A binder at this site has to cover nonpolar side chains, such as the target's tryptophans, leucines and valines, while accommodating the acidic groups and exposed backbone that lie among them. Covering a nonpolar group releases water and tends to help, whereas burying a polar group is costly unless it finds a partner. The target is a bacterial protein containing a YgjP-like metallopeptidase domain, and the site is formed mainly by loops and helices.

Target sequence: MLNAVTKKSIAYWDDADDLRWAVRHWASKINVNLAEIHLRLMTQKWASISTRGRLTLNTELLEVPRHLGEYVIVHELVHLLVPNHGKVFKSFMSAYMPDWEVCDDALKDYVAIAR

Starting nanobody: QVQLQESGGGLVQAGGSLRLSCAASERILSLRTVGWFRQGPGKEREFAAAILMRLGTTYYADSVKGRFTISRDNDKNTVYLQMNSLKPDDTAVYYCAASRVILRGRYYKPELYDYWGQGTQVTVSS

Modelled complex:
């Protein structure tokens, strides 16, 4: 088997329901509870999550590869466990999504550079 | 280098319709965002409509919502702007613009679009 980090099938989201389903799937895998899932257009970020479990996702995530959108979902859900980006946060990310740092870098290819 | 060419402009009476076309020199699916902007006499260039090329999601300026429809035809490598119920205030040079990236909600900002057509004149008489 080739190195999994370098061999990703590029798949995309079908629609908003596909994205909502992925959120519920990952919430189950990480064992966190969400109060609400909202999709809306956002200009400054891909997502946000409140301490009470209200997840908001940018609708334009539908335009990026599925794996990168899953990275955004996992990143936000892990914040329900760990509020900052220290070593514990990174450990959770690496456990759930070993290539998360590559995903973070790759997202830069999908957004216009703001001035 | 992407080249964009608008066509379909002209003179039309108020209440009439026109369809603008924007043809691209590359496969239109290599562009992630395509938009239409317009510049009326003595005015700044303003946003009219945009389409996200992968899923076909559309955005409209409030002033044209319900009257204008942006669409695409991938086989013809073309994006369209169908303009119905035209008003004299719609008189402008209409520009097609495109970007190779998504704009994350900032589709209304002309400075984020890298490629521009030369424009086509639309004149709506009263």
């Amino acid at each position: 088997m080739l190195n999994a980090v370098t061999k990703k099938s590029i798949a995309y989201w079908d629609d908003a329901d596909d994205l909502r389903w992925a959120v519920r799937h990952w919430a189950s895998k990480i064992n966190v509870n969400l109060a609400e899932i909202h999709l809306r257009l956002m200009t400054q970020k891909w997502a946000s999550i409140s301490t009470r479990g209200r997840l908001t996702l940018n609708t334009e995530l539908l335009e990026v590869p599925r794996h990168l959108g899953e990275y955004v979902i996992v990143h936000e859900l892990v914040h329900l466990l760990v509020p900052n980006h220290g070593k514990v946060f990174k450990s959770f990310m690496s456990a759930y999504m070993p290539d998360w740092e590559v995903c973070d870098d790759a997202l830069k290819d999908y957004v216009a550079i703001a001035r | 280098q992407v080249q964009l060419q608008e066509s379909g402009g002209g003179l039309v009476q108020a209440g009439g319709s026109l369809r603008l076309s924007c043809a691209a020199s590359e496969r239109i699916l290599s562009l992630r965002t395509v938009g239409w902007f317009r510049q009326g006499p003595g005015k700044e260039r303003e946003f009219a409509a945009a389409i996200l090329m992968r899923l076909g999601t559309t955005y409209y300026a409030d002033s044209v919502k319900g009257r204008f429809t942006i669409s695409r035809d991938n086989d013809k490598n073309t994006v369209y702007l169908q303009m119905n119920s035209l008003k004299p205030d719609d008189t402008a040079v209409y520009y097609c613009a495109a970007s190779r990236v998504i704009l994350r909600g900032r589709y209304y900002k002309p400075e984020l679009y890298d490629y521009w057509g030369q424009g086509t004149q639309v004149t709506v008489s009263s």

Numbering runs sequentially along each chain, with no antibody scheme applied. The nanobody meets the target through its three variable loops, CDR1, CDR2 and CDR3, and every replacement is made in the nanobody. All structures and effects on binding described here are computed predictions, not laboratory measurements.

The first trial makes L52A in CDR2, and with it the binder likely ranks below the starting design. The leucine rests against target E60 and E63, whose side chains offer methylene groups as well as charges. Alanine is probably too short to cover them, although the model cannot place the variant reliably enough to show this.

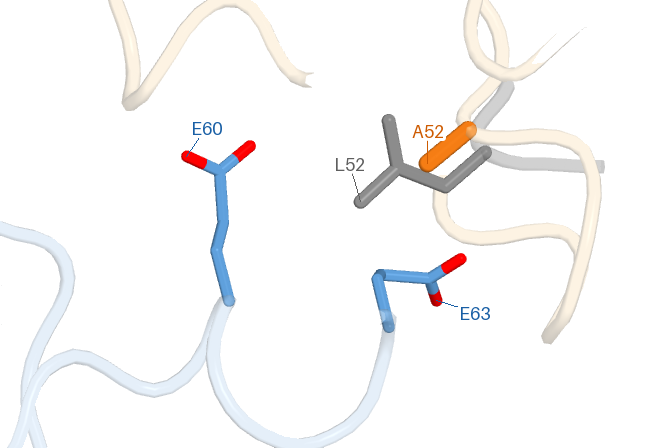
L52A beside target E60 and E63, with the old side chain in gray, the new one in orange and target residues in blue. In every panel, a dashed line is a polar contact in that particular model; a bond that most other predictions lack is treated as absent in the text.

For R32Q in CDR1, the predicted binding outlook is strongly negative. The arginine lies against target Y110, and the variant has no dependable pose. A flat, positive guanidinium group suits an aromatic ring, and the shorter, neutral glutamine may be a poor substitute.

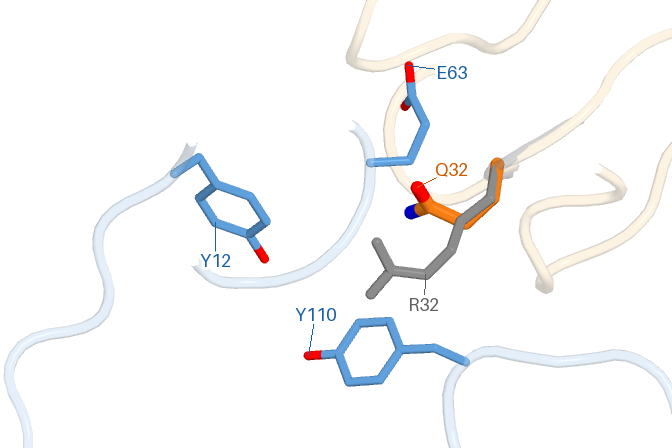
R32Q overlaid on the earlier pose, with target Y12, E63 and Y110.

I102M, in CDR3, is predicted to be highly unfavorable for binding. The isoleucine nestles among target W46, E60, E63, V64 and Y110, while its backbone forms hydrogen bonds with those of Y110 and A112. The methionine variant cannot be positioned with confidence. Since both residues are hydrophobic, the loss suggests that isoleucine's compact, branched shape matters.

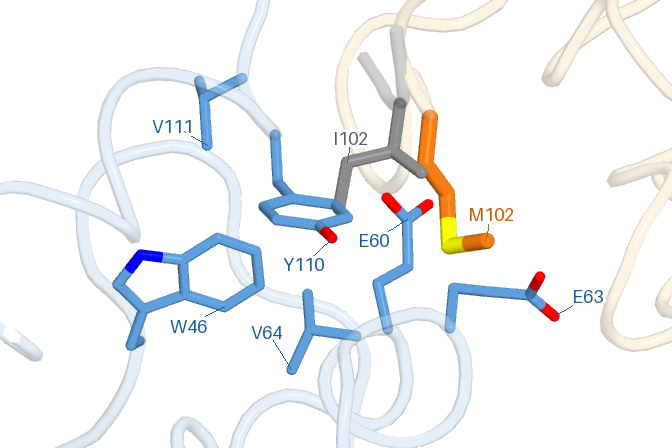
I102M overlaid on the earlier pose, among target W46, E60, E63, V64 and Y110.

Modelling R54W, in CDR2, places it far below the best design so far, which is still the starting one. The arginine leans on target Y12 and hydrogen-bonds to the backbone of W13 and L62. The variant's placement is uncertain, but a rigid indole with a single donor is unlikely to reach both partners.

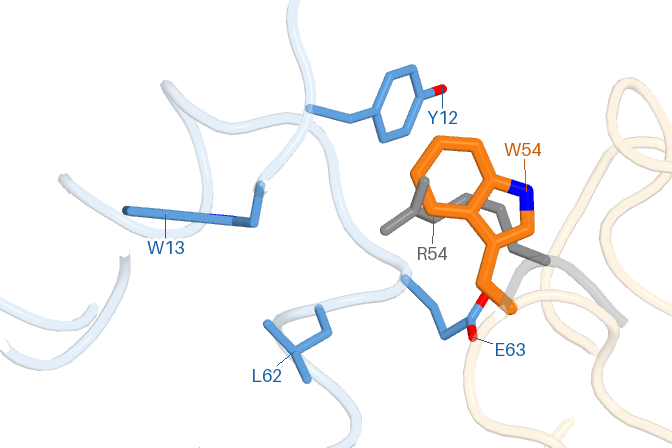
R54W near target Y12, W13, L62 and E63.

Swapped into CDR3, R106W is expected to impair binding severely. This arginine touches target T43 and donates a hydrogen bond to the backbone of A112. No reliable complex emerges with tryptophan, which may be too bulky or unable to reach that acceptor.

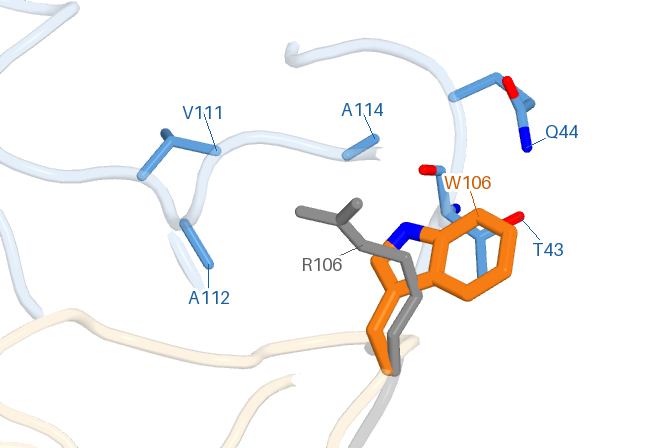
R106W overlaid on the earlier pose, near target T43, Q44 and A112.

The predicted affinity with Y59M, in CDR2, trails that of the best design so far by a wide margin. The tyrosine contacts target L41 and hydrogen-bonds to E60. Methionine has neither ring nor hydroxyl, and without a trustworthy pose the two losses cannot be separated.

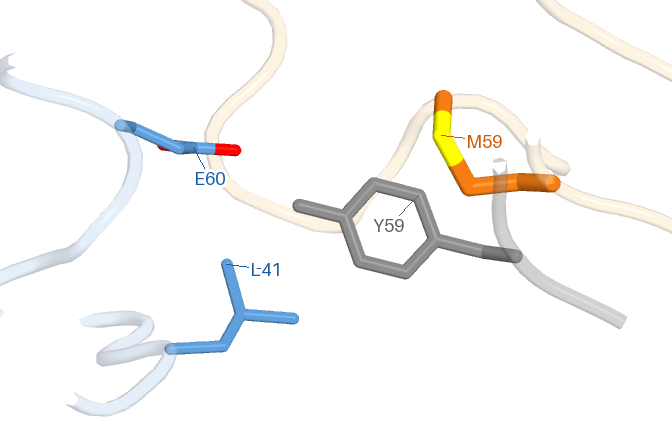
Y59M beside target L41 and E60.

With R54K, the binder likely ranks below the best design so far. The drop is smaller than with tryptophan, though the pose is again unresolved. Lysine keeps the charge but lacks the broad guanidinium group that can bridge the backbone of target W13 and L62. Together, the two replacements suggest that charge helps and that arginine's geometry matters too.

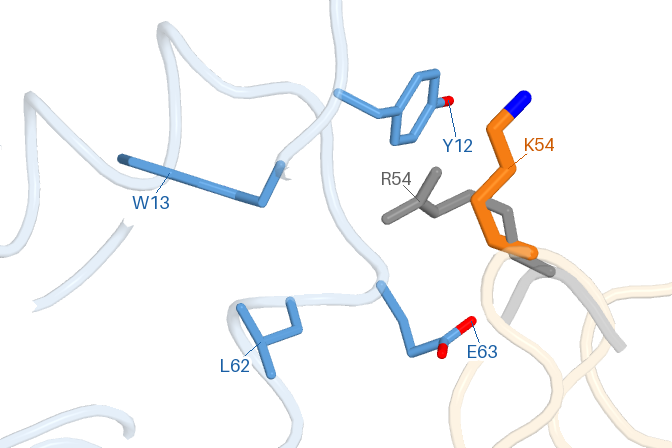
R54K near target Y12, W13, L62 and E63.

For R104L in CDR3, the predicted outlook is positive, and this variant becomes the best design so far. The arginine contacts target K45 and W46 and hydrogen-bonds to the backbone of Q44. Leucine keeps the first two contacts, adds packing against Q44 and V111, and bonds to the Q44 backbone through its own. The backbone bond from this position to target E60 survives. Elsewhere, binder L55 gains a backbone hydrogen bond to target E63, and binder R106 meets target Q44. A nonpolar side chain probably suits the surface of W46 and V111 better, and it removes a positive charge from beside K45.

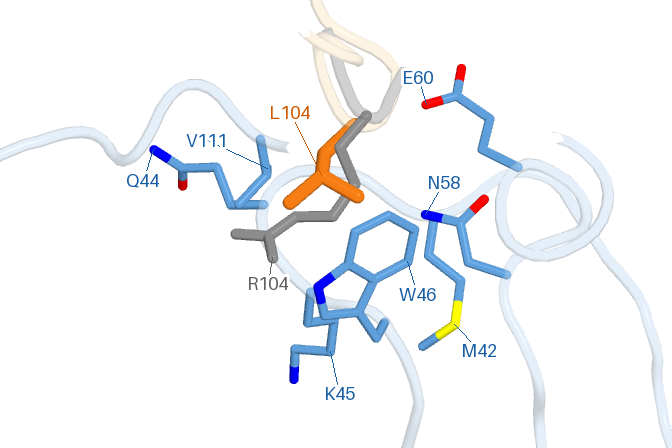
R104L with target Q44, K45, W46, E60 and V111.

I102T, made with L104 in place, is predicted to be very unfavorable for binding. Threonine retains isoleucine's branch at the beta carbon, but it is smaller and brings a hydroxyl toward target W46 and Y110. This variant also lacks a credible pose. Taken with I102M, the result implies that the position needs both nonpolar bulk and the appropriate shape.

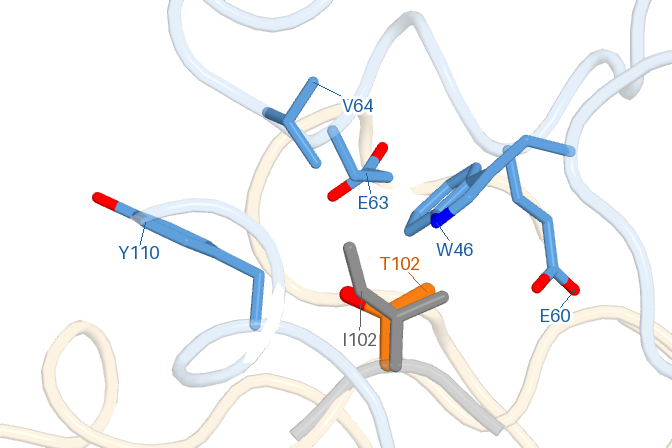
I102T overlaid on the earlier pose, among target W46, E60, E63, V64 and Y110.

Modelling V101P, in CDR3, places it below the best design so far. Proline touches target Y110, V111 and A112 just as valine does, but its neighbors change. Binder I102 loses contact with target Y110, while binder L104 and R106 give up interactions with Q44 and pick up others with T43. The proline ring restricts the backbone and may nudge the loop out of its preferred position.

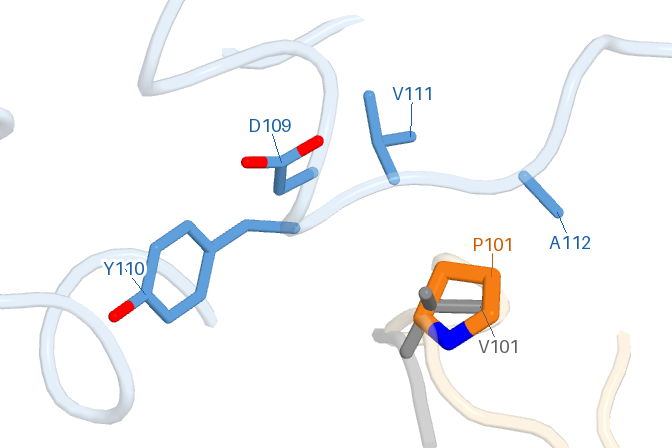
V101P beside target D109, Y110, V111 and A112.

Introduced into CDR3, L103D is expected to weaken binding sharply. The leucine only grazes target E60 and A112, so lost contacts hardly explain the result, and the variant gives no firm pose. Aspartate might be repelled by E60, or the leucine might help support the loop.

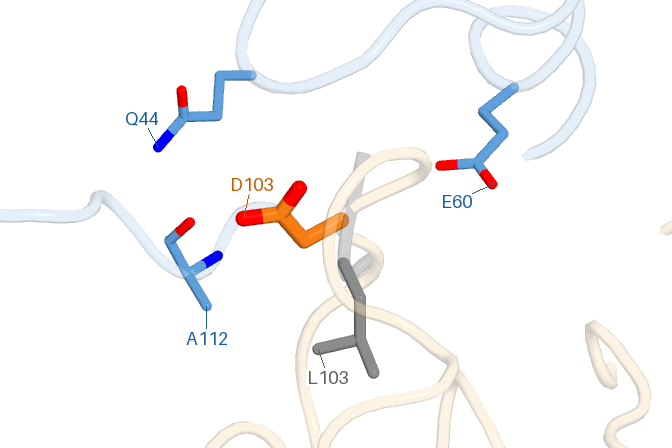
L103D overlaid on the earlier pose, near target Q44, E60 and A112.

The next trial combines L55V in CDR2 with L104I in CDR3, and its predicted affinity falls far short of the best design so far. Binder L55 lies against target L62, and binder L104 against Q44, K45, W46 and V111. Both replacements move the branch closer to a backbone that makes hydrogen bonds to the target, which could disturb the fit. The pose is uncertain, and neither replacement can be blamed individually.

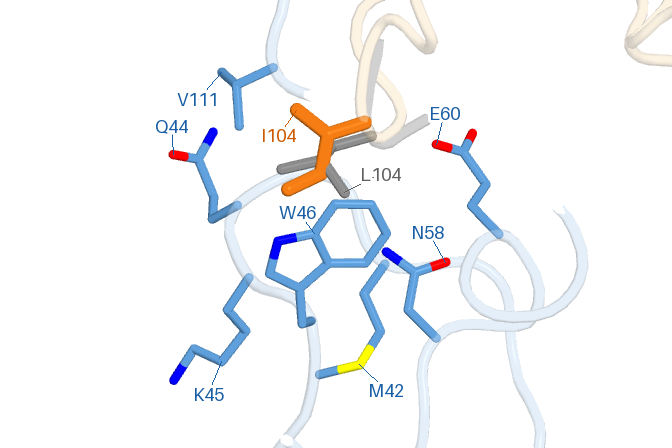
L104I with target Q44, K45, W46, E60 and V111.

With V101R, the binder likely ranks above the best design so far, and the replacement is kept alongside L104. Arginine preserves valine's contacts with target Y110, V111 and A112 and adds a hydrogen bond to the backbone of D109. Binder L112 also gains contacts with target A112 and A114. The long side chain apparently does two jobs, packing with its stem and donating a hydrogen bond with its tip.

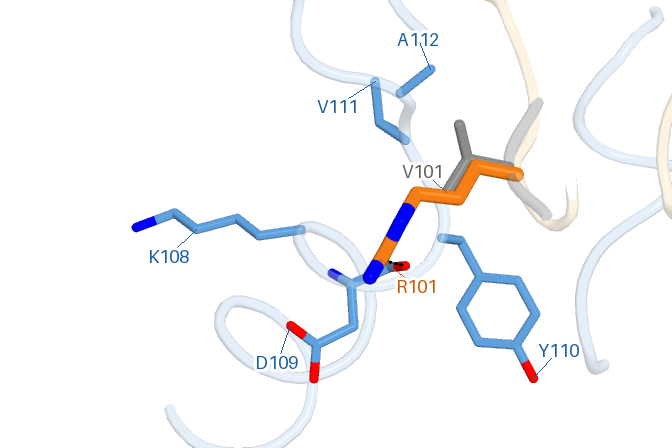
V101R beside target D109, Y110, V111 and A112.

For R101K, the predicted outlook is neutral, and arginine stays. Lysine reproduces both the packing and the bond to the backbone of target D109. In contrast to position 54, a single donor group on a long, positive side chain seems sufficient here.

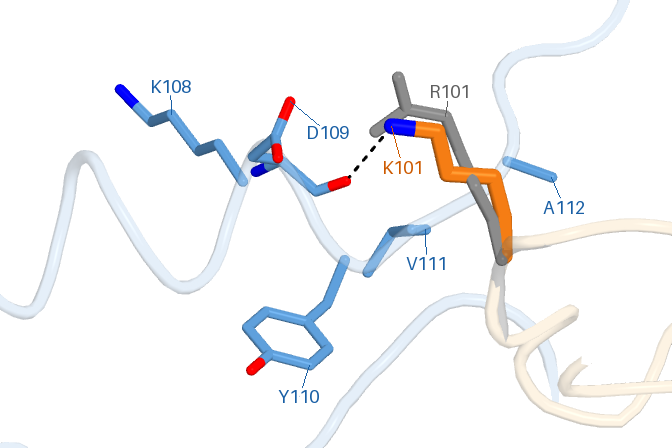
R101K beside target D109, Y110, V111 and A112.

The pairing of T57I in CDR2 with Y107L in CDR3 is predicted to be favorable for binding, and both are carried forward. Threonine at 57 scarcely reaches target E63, whereas isoleucine settles against target T59. At 107, leucine maintains the tyrosine's contact with target L41. The added nonpolar contact is a plausible source of the gain, but neither replacement is tested alone.

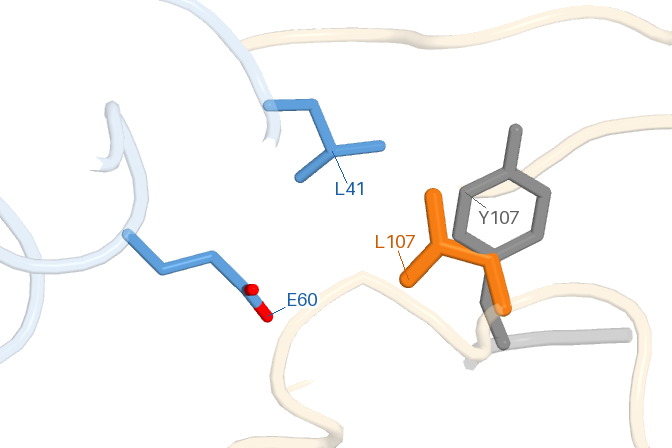
Y107L near target L41 and E60.

Modelling L104E places it far below the best design so far. The leucine's packing against target W46 and V111 has no reliable counterpart in the variant, whose position is undetermined. Glutamate would put a carboxylate on this nonpolar surface and near target E60, which may explain why it fares so poorly where arginine is tolerated.

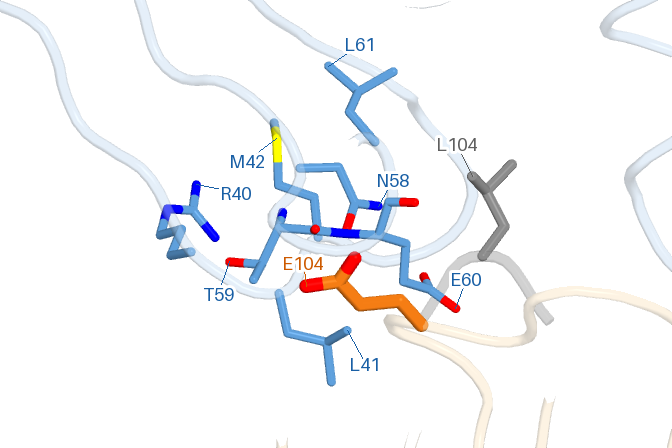
L104E overlaid on the earlier pose, near target L41, M42, N58 and E60.

The best design overall carries T57I, V101R, R104L and Y107L. It is predicted to bind far better than the starting nanobody, and its interface is modelled with confidence.

Final sequence: QVQLQESGGGLVQAGGSLRLSCAASERILSLRTVGWFRQGPGKEREFAAAILMRLGITYYADSVKGRFTISRDNDKNTVYLQMNSLKPDDTAVYYCAASRRILLGRLYKPELYDYWGQGTQVTVSS

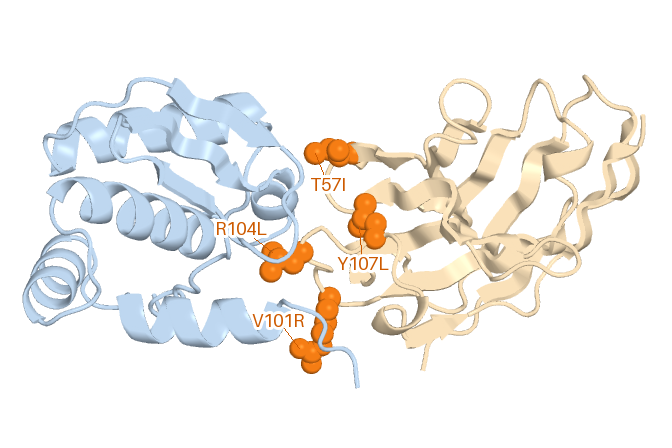
The final complex, with the target in pale blue, the binder in pale orange and side chains that differ from the start as orange spheres.

The predictions favor a binder whose CDR3 lays closely fitting nonpolar side chains around target W46, with isoleucine at 102 and leucine at 104. The backbone of this loop makes hydrogen bonds to target M42, Q44, E60, Y110 and A112. Around this core, the model prefers long, positive side chains that reach target backbone: arginine or lysine at 101 for D109, arginine at 54 for W13 and L62, and arginine at 106 for A112. It also favors arginine at 32 against target Y110, leucines at 52 and 103, and isoleucine at 57 together with leucine at 107. Tyrosine is preferred at 59, where it still contacts target L41 in the final model, although its hydrogen bond to E60 is absent.

The predictions argue against acidic residues at 103 and 104, proline at 101, tryptophan at 54 or 106, and the combination of valine at 55 with isoleucine at 104. Even conservative replacements at 54 and 102 are disfavored, which suggests that this target selects for side-chain shape as well as charge and hydrophobicity.